The target is aminodeoxychorismate/anthranilate synthase component II, from bacteria.

Target sequence: MTTRLLLIDNYDSFTYNLVQAFLVLGAEVTVRRNDEIGVNEALGMDLTHLCISPGPGRPEDAGVSLEMIAAFAGRRPLLGVCLGHQCLVQHFGGRIVAAQRLMHGKTSQVLHDGSALYGGLGQPFQAGRYHSLAAEPDSLPAELIRSAWTERGEIMGVRHRELPLVGVQFHPESVLTPDGDRLLANFLAMRGD

Starting minibinder: QDGFEPIKDLEEIKRARRLAKEIVARHPQAFKESDGPRLVQRDGVPYLVWRDADGEEQTLPLQ

Predicted starting complex, target first:
Amino acid sequence: MTTRLLLIDNYDSFTYNLVQAFLVLGAEVTVRRNDEIGVNEALGMDLTHLCISPGPGRPEDAGVSLEMIAAFAGRRPLLGVCLGHQCLVQHFGGRIVAAQRLMHGKTSQVLHDGSALYGGLGQPFQAGRYHSLAAEPDSLPAELIRSAWTERGEIMGVRHRELPLVGVQFHPESVLTPDGDRLLANFLAMRGD
Amino acid sequence: QDGFEPIKDLEEIKRARRLAKEIVARHPQAFKESDGPRLVQRDGVPYLVWRDADGEEQTLPLQ
Repeated sequence: MTTRLLLIDNYDSFTYNLVQAFLVLGAEVTVRRNDEIGVNEALGMDLTHLCISPGPGRPEDAGVSLEMIAAFAGRRPLLGVCLGHQCLVQHFGGRIVAAQRLMHGKTSQVLHDGSALYGGLGQPFQAGRYHSLAAEPDSLPAELIRSAWTERGEIMGVRHRELPLVGVQFHPESVLTPDGDRLLANFLAMRGD
Repeated sequence: QDGFEPIKDLEEIKRARRLAKEIVARHPQAFKESDGPRLVQRDGVPYLVWRDADGEEQTLPLQ
């Protein structure tokens, strides 16, 4: 079964490390910048998965990213990484605020809920973090479940209750996240319909 | 500007990622306060590039 992933590149210097991780896992990866593809073009592609990359700024600054989430929710598995995770949270009505701590190339021990994305990962596991914004814990909408967190209560991941939509605040593609490939493989094993 | 480009060859990607992860695992203190460890190549040579705790850019060939 061929995995055909569209990755929306939010102009991030780490986007190609995320692309590389998916390639090693056997996915066919199409990369488009957030201002170089529209929803109608993406809907015409024969995709199995969608990924929204890290990037600078806020969800409002992420080009087509929010529109892609809106269009593909309920159609295809979708992973949001860092900024992409924030876009997913905001799409469902959560708030993105200044992070409690600035994390630029630092690691955290991440706890998780044992859901499908985290199959085979340690509890906790180490993850690299590169972000100044985060989901406000008290603002998560009813559709999203906190799937990962730090002992400080920082949200590190969310999942939709019904749909194969997942977000992670940390960087699974980073060499600072030793088990990130397993997480990405778990994402690629998700199916929509 | 610095001549670094993405690594695109699949076998080089596999090798570079494996080596980079081993290096980070063996030297956790070197990367504890690092900024932006990323994999790139220049003139066909893969590198791990990061900014250390003092803000200085570090480059390490992965061969």

Every structure and outcome here is a computational prediction, and no binding was measured.

## Design 1

Q: Binder Arg17, in the first helix, lies against target Ala21 and forms a salt bridge with Asp181. What does R17K do?

A: Predicted binding is essentially unchanged, so the starting design remains the current lead. Lysine loses the Ala21 contact but keeps the salt bridge, suggesting that either positive side chain can serve.

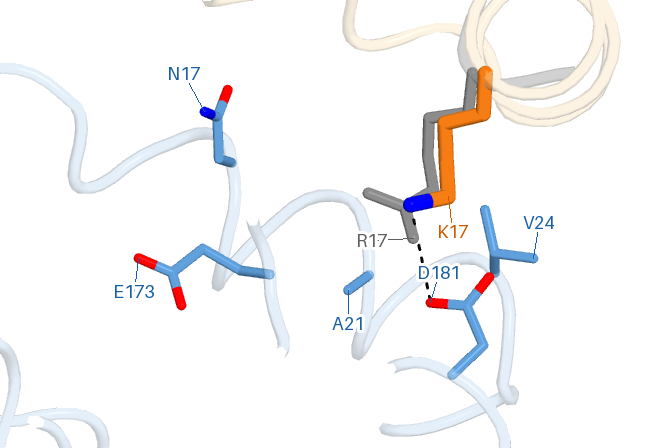
R17K near Ala21 and Asp181, with the old side chain gray, the new one orange and target residues blue. Only one of the repeated predictions is pictured each time, with dashes for its possible hydrogen bonds; a bond that most other predictions lack is treated as absent in the text.

## Design 2

Q: Binder Pro37 touches target Val175, and Leu39 makes a backbone hydrogen bond to target Asn17. How does R17K/P37S/L39E fare?

A: The calculation strongly disfavors it and finds no reliable binding arrangement. Since R17K alone was tolerated, losing the rigid proline or the nonpolar leucine is the likelier cause.

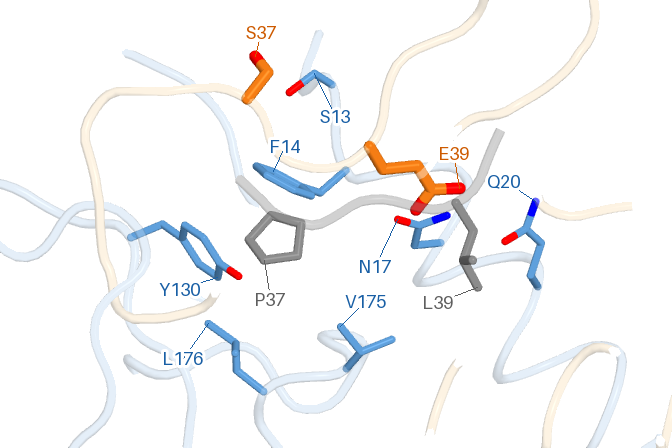
P37S/L39E laid onto the earlier pose, near target Asn17, Gln20 and Val175.

## Design 3

Q: Binder Ile13 rests on target Gln20 and Val24, while the loop residue Gly36 grazes target Phe14 and Tyr130. What follows from I13E/G36I?

A: It is a far poorer predicted binder, with no dependable pose. Glutamate may suit the nonpolar Val24 badly, or isoleucine may crowd the loop.

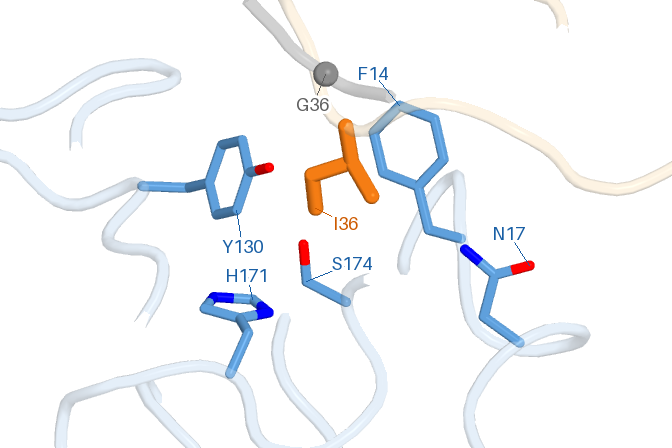
G36I near target Phe14, Tyr130 and Ser174.

## Design 4

Q: The binder's own Val24 contacts target Val175. What about V24F?

A: This mutation is computed to be favorable and gives the new lead. Phe24 still meets Val175, and its larger ring probably covers more nonpolar surface. Elsewhere, binder Lys8 reaches target Tyr16, and binder Glu33 gains a backbone hydrogen bond to Gly105.

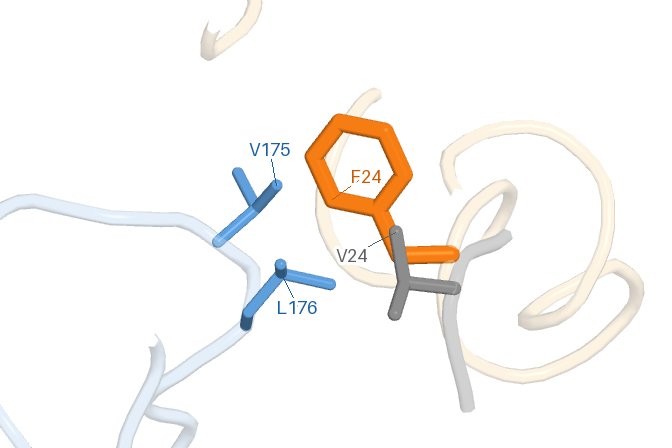
V24F beside target Val175 and Leu176.

## Design 5

Q: Binder Ile7 hydrogen-bonds through its backbone to target Gln20, Phe24 covers Val175, and Glu33 meets Gly105 and Lys106. How does I7V/F24E/E33Q compare?

A: It is computed to be highly unfavorable. Both backbone bonds survive, but Glu24 only brushes target Val175 and Leu176, and Gln33 loses Lys106. A charge beside that hydrophobic patch is a plausible cost, though not an isolated one.

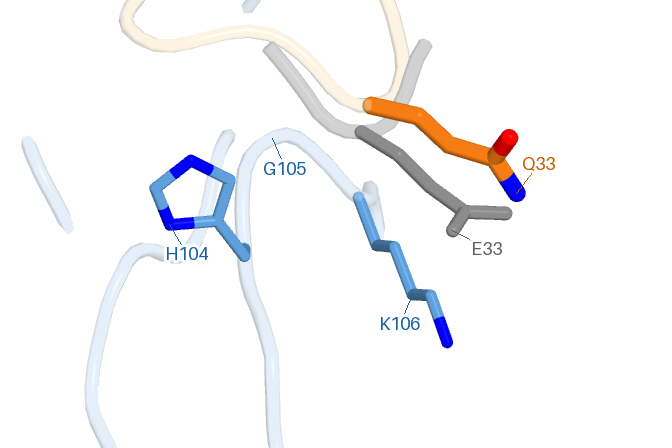
E33Q near target His104, Gly105 and Lys106.

## Design 6

Q: Binder Ser34 lightly touches target His104, Gly105 and Tyr130, and in the current lead Leu39's backbone bonds to Gln20. What does S34D/L39K do?

A: The pair is heavily disfavored by the calculation, which cannot place the binder with confidence. Either new charge could be responsible.

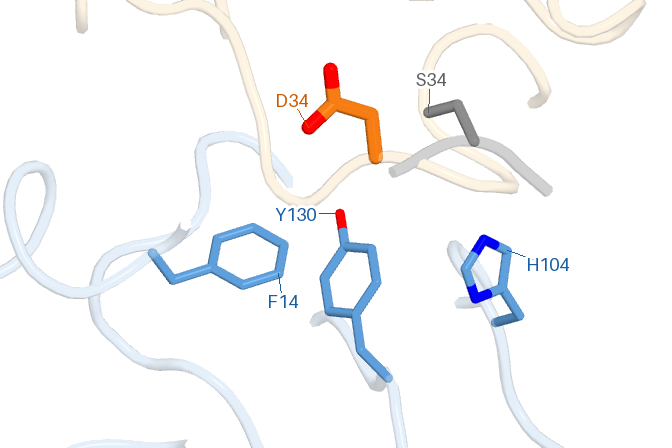
S34D laid onto the earlier pose, near target Phe14, His104 and Tyr130.

## Design 7

Q: Binder Arg17, Phe24 and Glu33 engage target Asp181, Val175 and Lys106, respectively. What is the effect of R17G/F24L/E33D?

A: The result is a poorer predicted binder. Leu24 still touches Val175 and Asp33 forms a salt bridge with Lys106, but Gly17 makes no lasting contact. Binder Lys21 also loses its bridge to Asp181. Losing this charge pairing, and placing flexible glycine in a helix, may explain the decline.

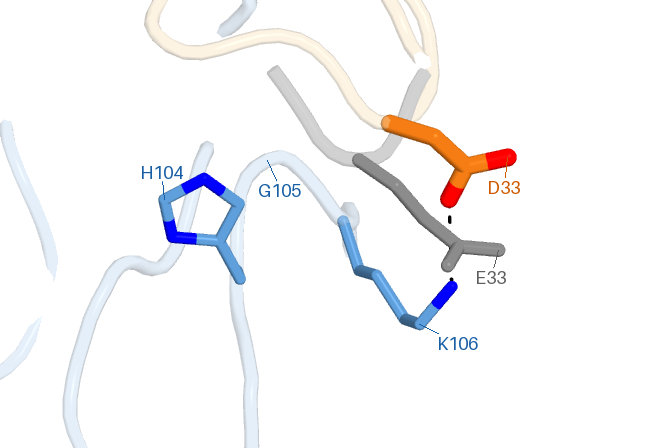
E33D beside target Gly105 and Lys106.

## Design 8

Q: Binder Lys14 touches target Val24, Phe31 skims Gly105, and Asp35 hydrogen-bonds to His104. How does K14A/F31N/D35M fare?

A: The calculation disfavors it by a wide margin. Ala14 and Asn31 keep similar contacts, while Met35 settles against target Phe14 without the His104 bond. That missing bond may contribute, along with weakened packing elsewhere.

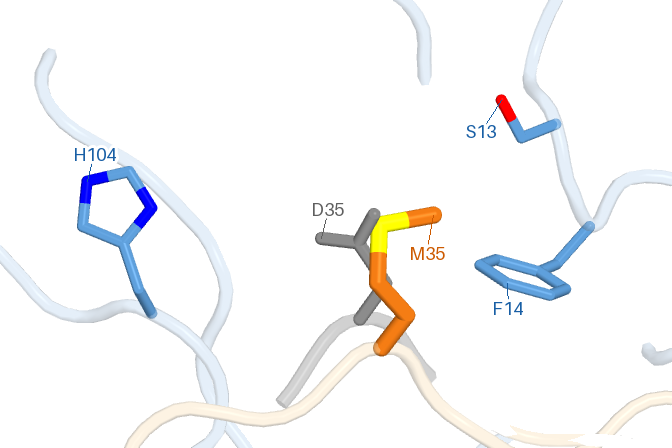
D35M near target Phe14 and His104.

## Design 9

Q: Binder Phe24 lies on target Val175, while neighboring Ala25 has no consistent target contact. What does F24I/A25D do?

A: The change is computed to be about neutral, and the lead stands. Ile24 keeps the Val175 contact and Asp25 stays unengaged, so an aromatic ring seems optional. Binder Lys21's bridge to target Asp181 disappears without evident cost.

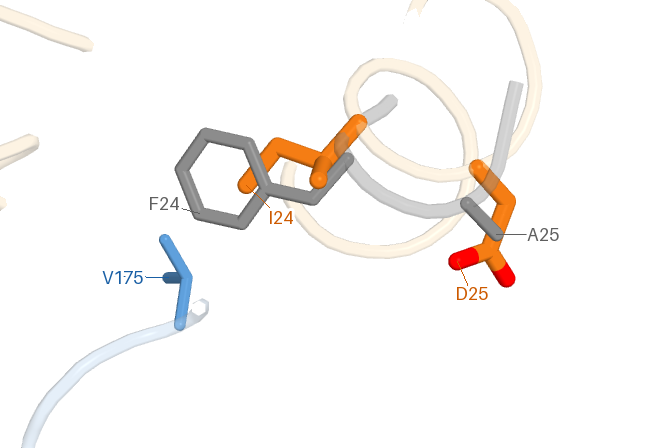
F24I/A25D near target Val175.

## Design 10

Q: Binder Arg17 pairs with target Asp181, and Ala20 just reaches Val175. What happens with R17D/A20I?

A: Predicted binding is far poorer, and no trustworthy pose emerges. Aspartate would probably repel Asp181, although the added bulk of Ile20 could also matter.

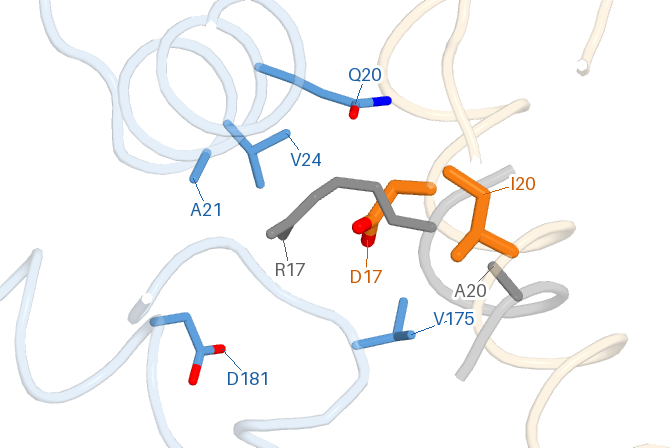
R17D/A20I near target Ala21, Val175 and Asp181.

## Design 11

Q: Binder Leu10 sits against target Leu23 and Val24, and Leu39's backbone bonds to Gln20. How does L10F/L39E compare?

A: It is computed to be very unfavorable, leaving the pose uncertain. Charge at position 39 again accompanies a large decline, but Phe10 might also be too big.

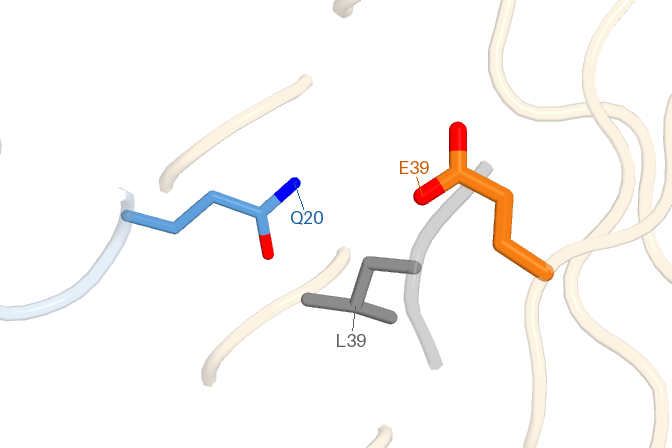
L39E laid onto the earlier pose, beside target Gln20.

## Design 12

Q: Binder Leu10 contacts target Leu23 and Val24, while Gly36 makes only glancing contact with Phe14 and Tyr130. What about L10P/G36T?

A: The calculation favors the pair, which becomes the current lead. Pro10 makes little contact, but Thr36 packs against Phe14 and Tyr130 and hydrogen-bonds to target Ser174. Threonine is thus the likelier contributor, offering a small size and a hydroxyl that the isoleucine in design 3 lacked.

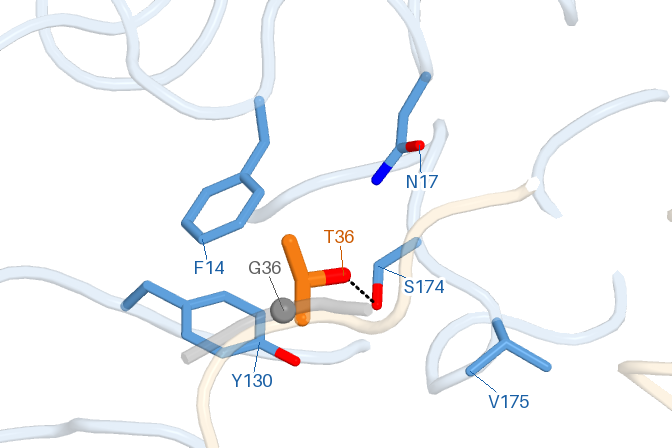
G36T among target Phe14, Tyr130 and Ser174.

## Design 13

Q: Binder Pro10 skims target Leu23 and Val24, Ala20 skims Val175, and Glu57 has no stable target contact. What does P10L/A20V/E57L do?

A: This is a better predicted binder and takes over as the lead. Leu10 regains its packing, Val20 presses on Val175, and Leu57 remains off the interface. Binder Phe31 also reaches Val175, and Thr36 bonds to that residue's backbone. Fuller hydrophobic coverage probably helps, though no single mutation can be credited.

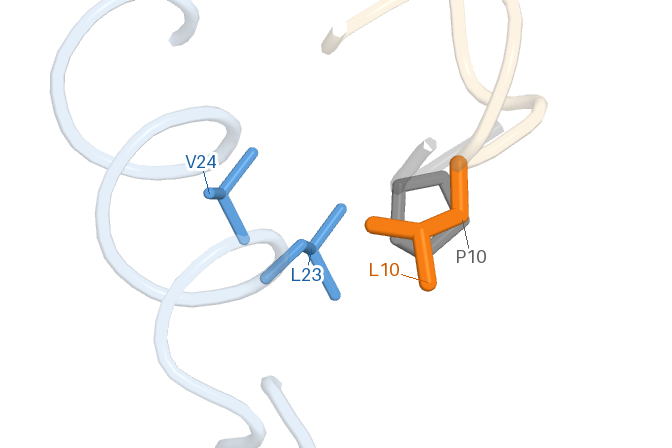
P10L beside target Leu23 and Val24.

## Design 14

Q: Binder Glu33 bonds backbone to backbone with target Gly105 and lies along Lys106, while Leu39 bonds to Gln20. How does E33T/L39V fare?

A: It is sharply disfavored by the calculation, with no convincing pose. Removing the acid near Lys106 may hurt, or valine may be unable to replace leucine despite being nonpolar.

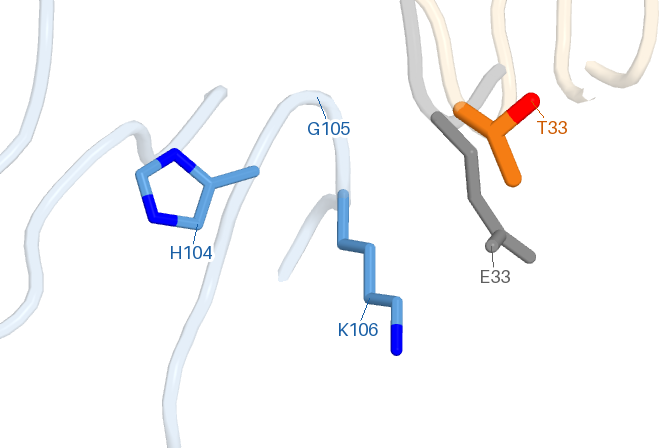
E33T near target Gly105 and Lys106.

## Design 15

Q: Binder Lys8 rests on target Tyr16, and Leu39 contacts Gln20 through its backbone. What follows from K8R/L39G?

A: The design is a much poorer predicted binder, and its pose shifts. Arg8 meets target Leu23 and the Val29 backbone, while binder Asp35 loses target Phe14 and His104. Gly39 keeps the Gln20 bond, so leucine's side chain may matter for holding the binder in shape.

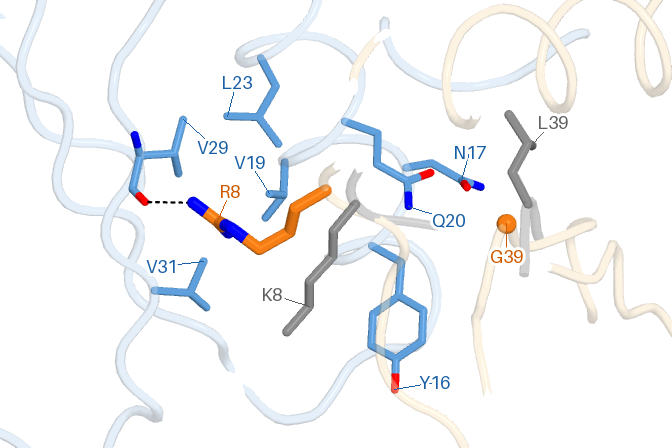
K8R/L39G near target Tyr16, Gln20, Leu23 and Val29.

## Design 16

Q: Binder Ile13 packs against target Gln20 and Val24. What is the effect of I13M?

A: The mutation is computed to be unfavorable. Methionine keeps both contacts and adds target Leu23, so the contacts do not explain the loss. The stiffer, branched isoleucine may simply fit better.

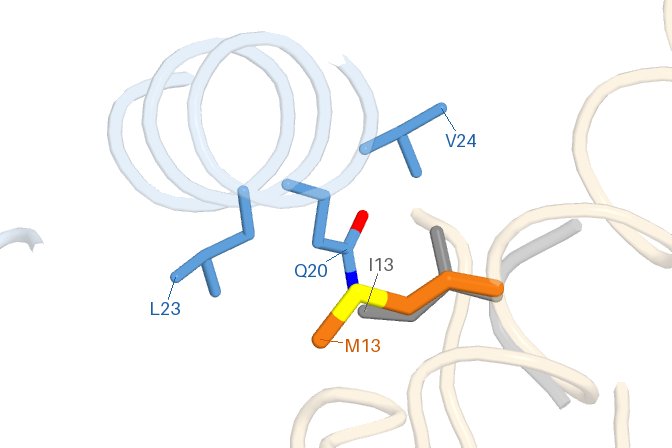
I13M near target Gln20, Leu23 and Val24.

## Design 17

Q: Binder Asp35 touches target Phe14 and hydrogen-bonds to His104. What does D35A do?

A: The calculation disfavors it. Alanine keeps the Phe14 contact but cannot bond to His104. As with Met35 earlier, nonpolar packing seems not to replace that polar interaction.

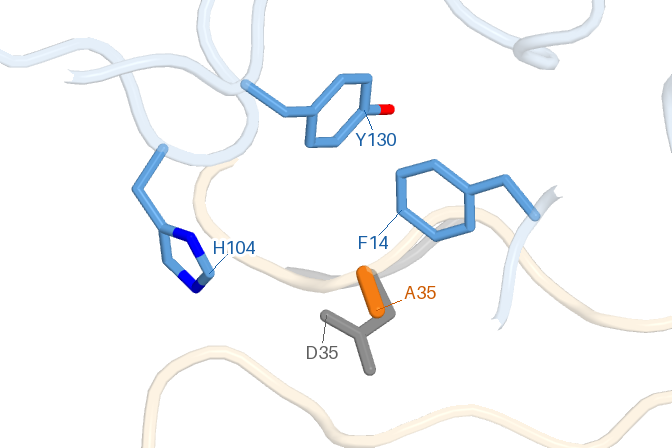
D35A near target Phe14, His104 and Tyr130.

## What the predictions favor

Design 13 is the best overall. It carries A20V/V24F/G36T/E57L and is a far better predicted binder than the start, with a confidently modelled interface.

Its sequence: QDGFEPIKDLEEIKRARRLVKEIFARHPQAFKESDTPRLVQRDGVPYLVWRDADGELQTLPLQ

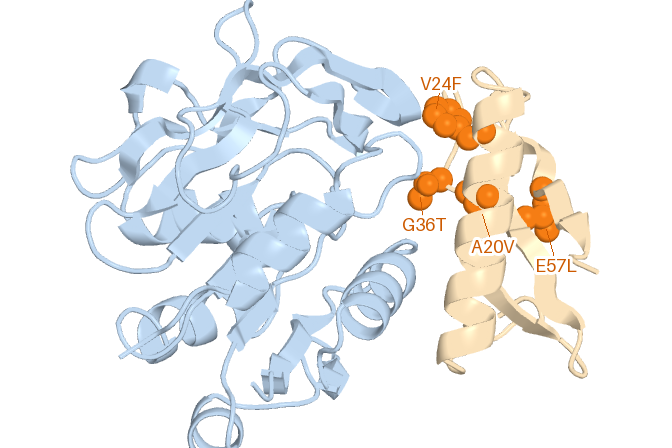
The final complex, with the target pale blue, the binder pale orange and side chains that differ from the start as orange spheres.

Along the binder's first helix, the predictions favor hydrophobic cover for two target patches: Leu10 and Ile13 around Leu23 and Val24, and Val20 with a sizable nonpolar residue at 24, such as phenylalanine or isoleucine, over Val175. Between them, position 17 suits arginine or lysine facing target Asp181.

In the binder's loop, they favor an acid at 33 near target Lys106, Asp35 bonding to His104, and a small, hydroxyl-bearing threonine at 36 beside Phe14 and Ser174. Backbone hydrogen bonds from binder residues 7 and 39 to target Gln20, 33 to Gly105, and 37 to Asn17 complete the interface.

The calculation disfavors designs with acids at binder positions 13, 17 or 24, glycine at 17, or any tested replacement of Leu39, although these always came with other mutations. The clearest changes to avoid are I13M and D35A, each computed to be unfavorable on its own.